The target is CowN, the N(2)-fixation sustaining protein from Magnetospirillum.

Target sequence: MADLARYTSFTSIDFEGNMGAVLRHLRRYLDDPALTNPFWQRFEQRLSQAEAAERPLADKLLLLHSHVYYMVELFEDHDDEAALAALRLLEEECF

Starting antibody Fv, numbered sequentially along each of VH and VL: VH: EVQLVESGGGLVQPGGSLRLSCAASGFSIRKRAIHWVRQAPGKGLEWVAYIYPRFGYTDYADSVKGRFTISADTSKNTAYLQMNSLRAEDTAVYYCSRLSGGISPDSEADYWGQGTLVTVSS VL: DIQMTQSPSSLSASVGDRVTITCRASQAIDDLLAWYQQKPGKAPKLLIYAADFLPSGVPSRFSGSGSGTDFTLTISSLQPEDFATYYCQSGLPPPTFGQGTKVEIK

All structures and binding outcomes here are computed predictions, and none is a laboratory measurement.

Q: The first round makes two VH mutations, G to L at position 101 and S to G at position 104. The glycine grazes target Y70 and E73, and the serine grazes D77. How does predicted affinity change?

A: It rises, and this pair becomes the running best. VH L101 packs against target Y69, Y70 and E73, with a backbone hydrogen bond to E73, while VH G104 makes no lasting contact. Covering the tyrosines probably helps, though neither mutation is tested alone.

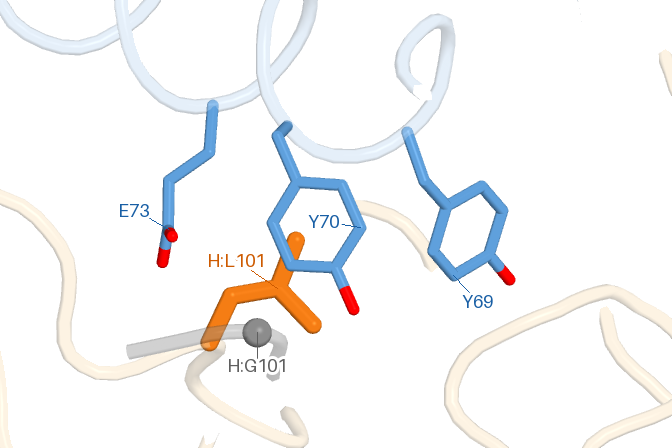
VH G to L at position 101 beside target Y69, Y70 and E73, with the old side chain gray, the new one orange and the target blue. Only one of the repeated predictions is pictured each time, with dashes for its possible hydrogen bonds; the text follows the consensus of the predictions, so the two can differ.

Q: What's the verdict on R to K at VH position 32 with P to F at VL position 93? The arginine forms a salt bridge with target D77, and the proline rests on Y69.

A: Unfavourable, with weaker predicted binding. Both replacements keep those contacts, but VH L101 loses target E73. Preserving the charge does not guarantee the same fit nearby.

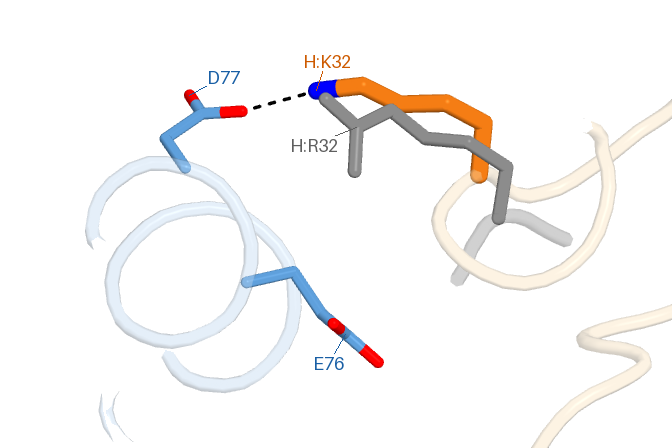
VH R to K at position 32, with target E76 and D77.

Q: VH F55 lies against target L84 and R88, and VH Y57 against E91. With F to V at position 55 and Y to Q at position 57, does the binder hold on as well?

A: No, it is predicted to hold far less well. VH V55 loses contact and VH Q57 only brushes target E91. Removing both rings probably uncovers this patch.

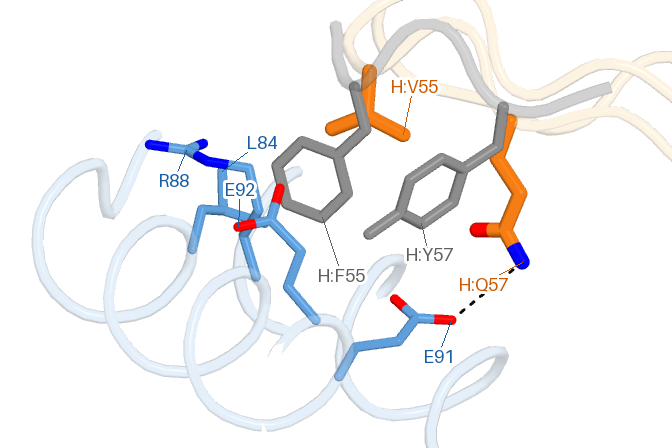
VH F to V at position 55 and Y to Q at position 57, with target L84, R88, E91 and E92.

Q: VH E108 sits near the like-charged target D77, and VL F53 packs against P38, F39 and R42. How would E to K at VH position 108 with F to D at VL position 53 fare?

A: Likely far worse than the running best. The lysine finds no steady partner, and the aspartate only skims target P38 and R42. A small charged group seems a poor substitute for a ring on this largely nonpolar patch.

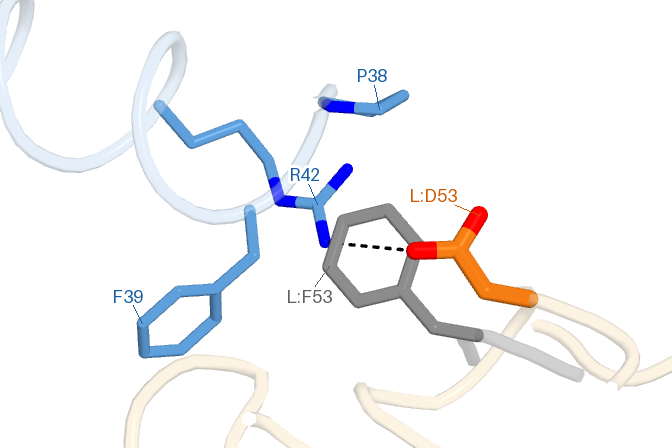
VL F to D at position 53, with target P38, F39 and R42.

Q: How do S to G at VH position 100 and L to F at VL position 92 affect complex formation? The serine lightly touches target E73, and the leucine packs on S66.

A: It is predicted to be disfavoured. The larger ring still meets only target S66, the glycine makes no steady contact, and VH L101 loses its hydrogen bond to E73. Glycine may loosen the loop.

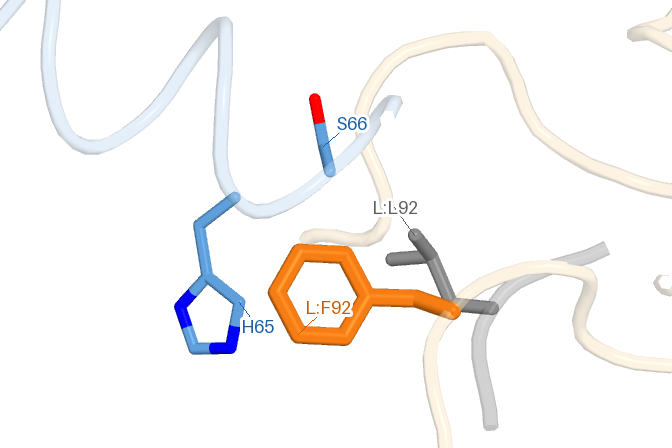
VL L to F at position 92, with target H65 and S66.

Q: VH K31 lies against target E76 and pairs with D79, while VH G102 grazes E73. What do K to H at position 31 and G to R at position 102 do to predicted affinity?

A: It falls. The histidine hydrogen-bonds to target E76 and the arginine pairs with D77, but the D79 salt bridge and VH L101's packing on E73 disappear. The gains apparently do not cover the losses.

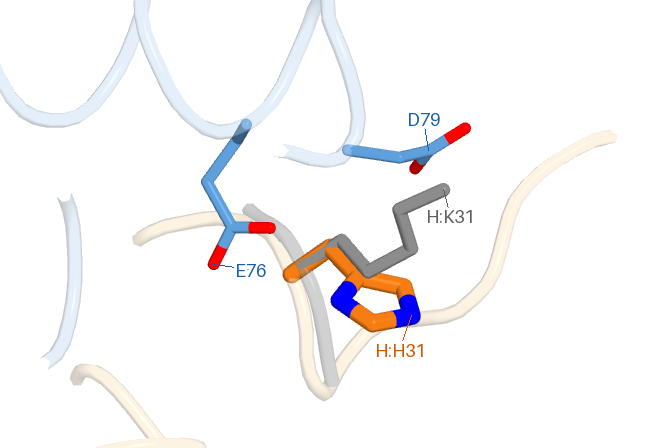
VH K to H at position 31, with target E76 and D79.

Q: What's the verdict on Y to V at VH position 57 with D to G at VL position 31? The tyrosine packs on target E91, and the aspartate bridges to R42 and R46.

A: Unfavourable: modelled binding weakens. The valine just reaches target Y69, and the glycine loses both arginines. Giving up that charge pairing is a plausible cost.

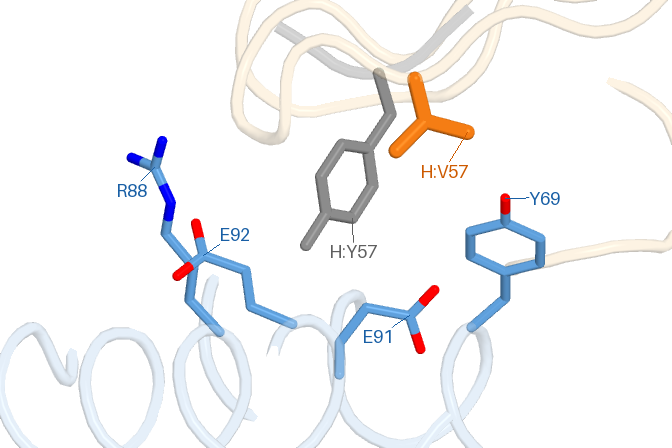
VH Y to V at position 57, with target Y69, R88, E91 and E92.

Q: VH Y50 packs on target Y69, and framework VL Y49 grazes F39. Is the hold as good with Y to F at VH position 50 and Y to E at VL position 49?

A: No, the predicted hold is much weaker. VH F50 keeps target Y69, but VL E49 makes no steady contact and VH I103 leaves W40 and Y70. VL Y49 may support the neighbouring loop.

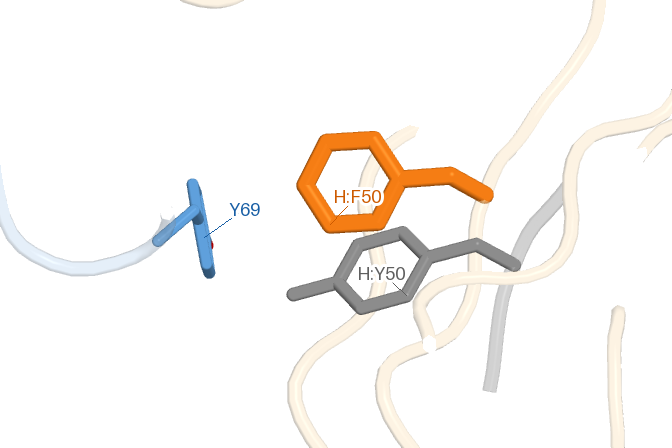
VH Y to F at position 50, with target Y69.

Q: VH R54 packs on target E76 and L84 and bridges to E76 and E81, while VL P95 has no steady contact. How would R to G at VH position 54 with P to F at VL position 95 fare?

A: Likely better, and this becomes the running best. The glycine gives up the salt bridges, but VL F95 now packs on target Y69 as VL P93 leaves it. VH A33 and VH Y52 also engage Y69. Enclosing that tyrosine may outweigh the lost charges, though the two mutations cannot be separated.

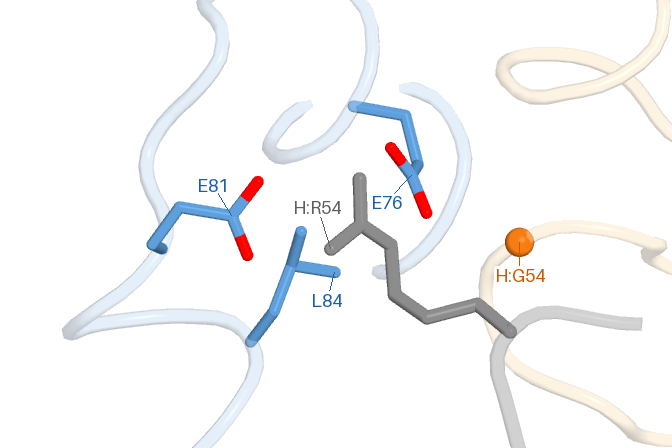
VH R to G at position 54, with target E76, E81 and L84.

Q: VH A33 touches target Y69, and VH F55 now covers V72, L84, L87 and R88. How do A to G at position 33 and F to Y at position 55 affect complex formation?

A: It is predicted to be disfavoured. The tyrosine keeps the packing and adds hydrogen bonds to target R88 and E91. However, VH G33 loses Y69 and VH H35 stops packing on it, which may matter more.

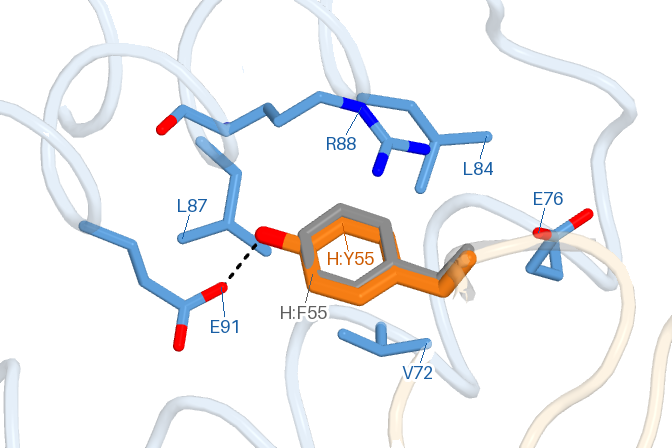
VH F to Y at position 55, with target V72, E76, L84, L87, R88 and E91.

Q: VH H35 and VL F95 both pack on target Y69, and the histidine also hydrogen-bonds to it. How does predicted affinity respond to H to Y at VH position 35 with F to R at VL position 95?

A: It falls sharply. Neither replacement keeps a steady contact. The pocket for target Y69 probably tolerates added bulk or charge poorly.

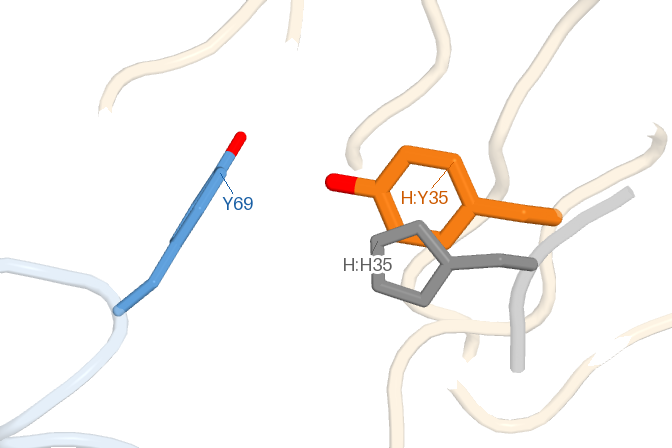
VH H to Y at position 35, with target Y69.

Q: What's the verdict on Y to V at VH position 52 with G to M at VL position 91? The tyrosine contacts target Y69 and V72, and the glycine's backbone hydrogen-bonds to Y70.

A: Neutral. Predicted binding is about the same, so the running best stays. The valine keeps only target V72, while the methionine keeps the bond and adds packing on Y70. Loss and gain may cancel.

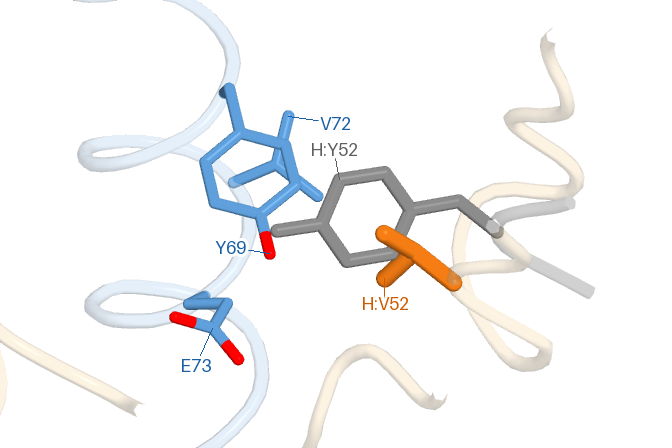
VH Y to V at position 52, with target Y69, V72 and E73.

Q: VH F55 covers the patch around target L84, and VL D31 pairs with R42 and R46. Does the binder hold on as well with F to S at VH position 55 and D to R at VL position 31?

A: No, far less well in the prediction. The serine hydrogen-bonds to target E76 but keeps only L84 of the old patch. The arginine sits against target R42, probably turning attraction into repulsion.

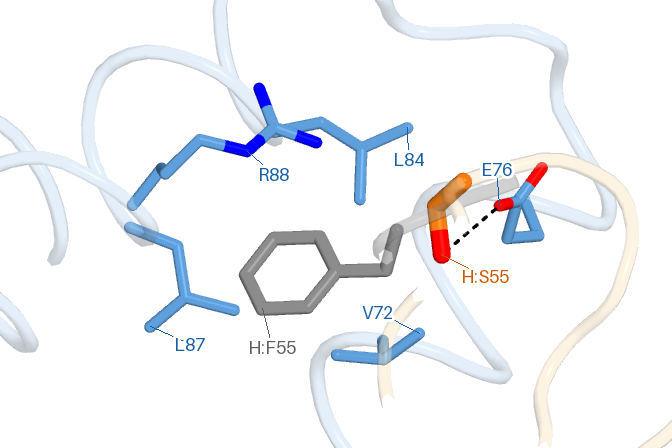
VH F to S at position 55, with target V72, E76, L84, L87 and R88.

Q: VH R32 bridges to target E73 and D77, and VL L32 packs on F39, S66 and Y70. How would R to Q at VH position 32 with L to V at VL position 32 fare?

A: Likely worse than the running best. The neutral glutamine loses both salt bridges, and the shorter valine misses target S66. Either loss could account for it.

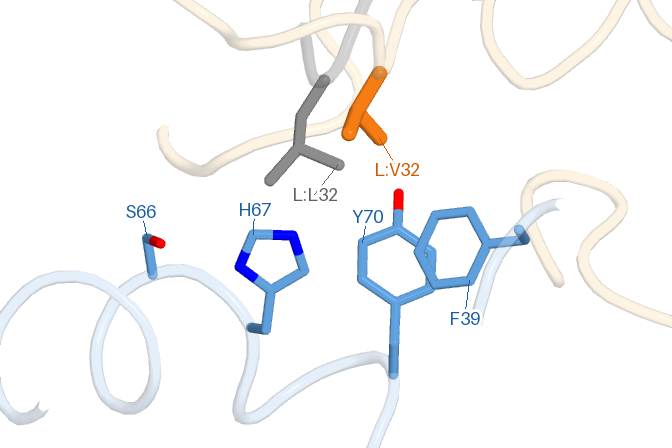
VL L to V at position 32, with target F39, S66, H67 and Y70.

Q: VH S100 hydrogen-bonds to target E73, and VH L101 lies on Y69 and Y70. How do S to P at position 100 and L to I at position 101 affect complex formation?

A: It is predicted to be disfavoured. Proline cannot donate the hydrogen bond, and isoleucine trades target Y69 for E73. Both may also constrain the loop.

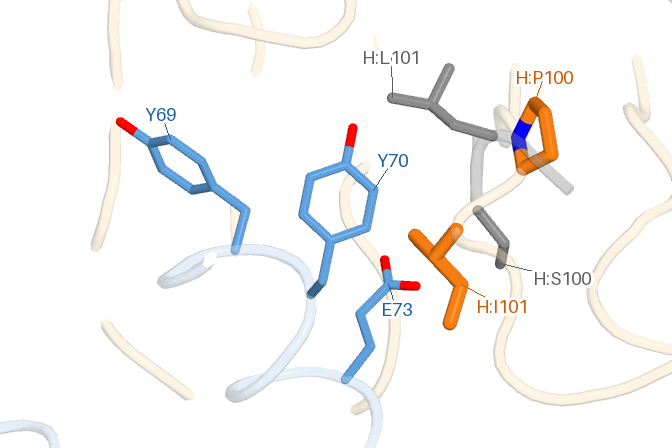
VH S to P at position 100 and L to I at position 101, with target Y69, Y70 and E73.

Q: VH L101 spans target Y69 and Y70, and the backbone of VL G91 bonds to Y70. What happens to predicted affinity with L to M at VH position 101 and G to R at VL position 91?

A: It falls. Both positions keep their contacts, while VL D30 and VL L32 lose target S66. The contacts give no clear cause, though the arginine may disturb its neighbours.

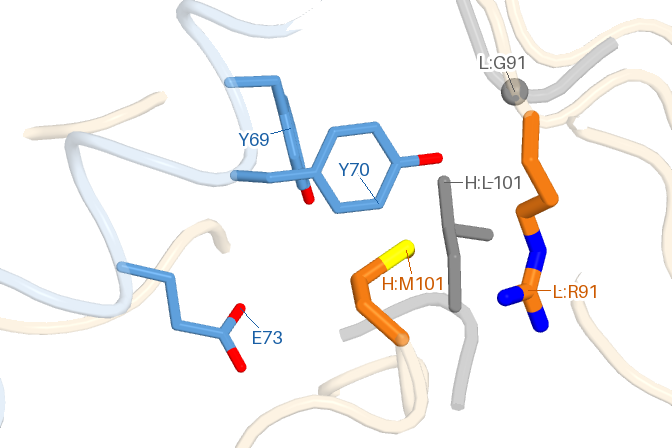
VH L to M at position 101 and VL G to R at position 91, with target Y69, Y70 and E73.

Q: What's the verdict on Y to I at VH position 50 with F to D at VH position 55? The tyrosine packs on target Y69, and the phenylalanine on V72, L84, L87 and R88.

A: Strongly unfavourable, with much weaker predicted binding. The isoleucine loses target Y69, as do VH A33 and VH H35. The aspartate abandons the packing and sits near the like-charged target E91, so two patches probably suffer together.

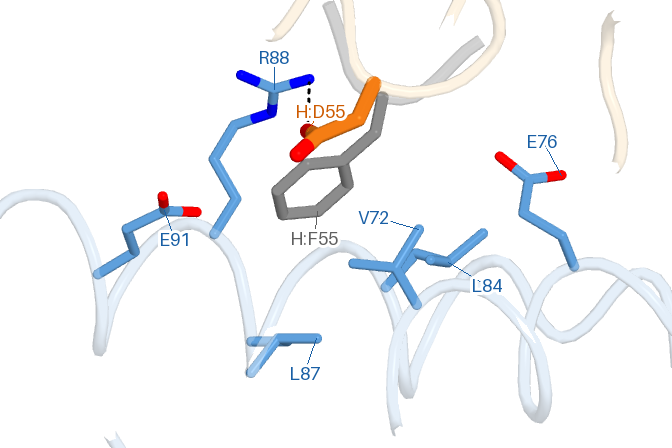
VH F to D at position 55, with target V72, E76, L84, L87, R88 and E91.

The best design comes from round nine and is predicted to bind far better than the start, with a confidently modelled interface. In VH it carries R to G at position 54, G to L at position 101 and S to G at position 104. In VL it carries P to F at position 95.

Final sequence: VH: EVQLVESGGGLVQPGGSLRLSCAASGFSIRKRAIHWVRQAPGKGLEWVAYIYPGFGYTDYADSVKGRFTISADTSKNTAYLQMNSLRAEDTAVYYCSRLSLGIGPDSEADYWGQGTLVTVSS VL: DIQMTQSPSSLSASVGDRVTITCRASQAIDDLLAWYQQKPGKAPKLLIYAADFLPSGVPSRFSGSGSGTDFTLTISSLQPEDFATYYCQSGLPPFTFGQGTKVEIK

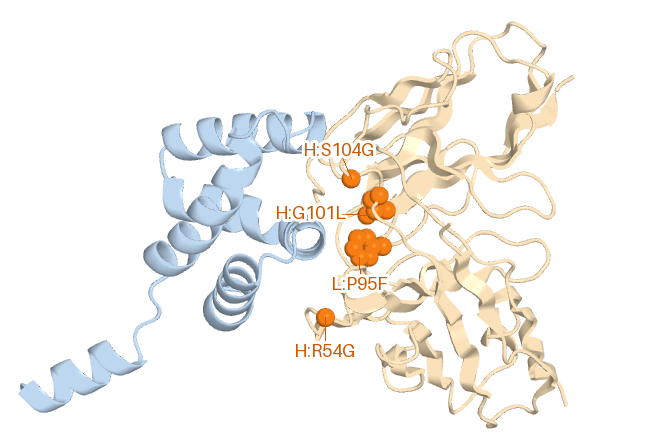
The final complex, with the target pale blue, the binder pale orange and the changed side chains as orange spheres.

Q: What does this target want from a binder?

A: Mutations come in pairs, so single positions remain uncertain, but the predictions favour enclosing target Y69 and Y70. VH A33, H35, Y50, Y52 and L101 join VL F95 around Y69, while the nonpolar VH L101, VH I103 and VL L32 cover Y70. On either side, they favour phenylalanine: VH F55 over target V72, L84, L87 and R88, and VL F53 over P38, F39 and R42. VH Y57 adds a ring against target E91.

They also favour matched charges, with the basic VH K31 and R32 facing target E73, D77 and D79, and the acidic VL D31 and D52 facing target R42 and R46. They disfavour small or charged replacements for VH F55 and VL F53, like charges face to face, and extra polar contacts gained at the expense of packing around target Y69.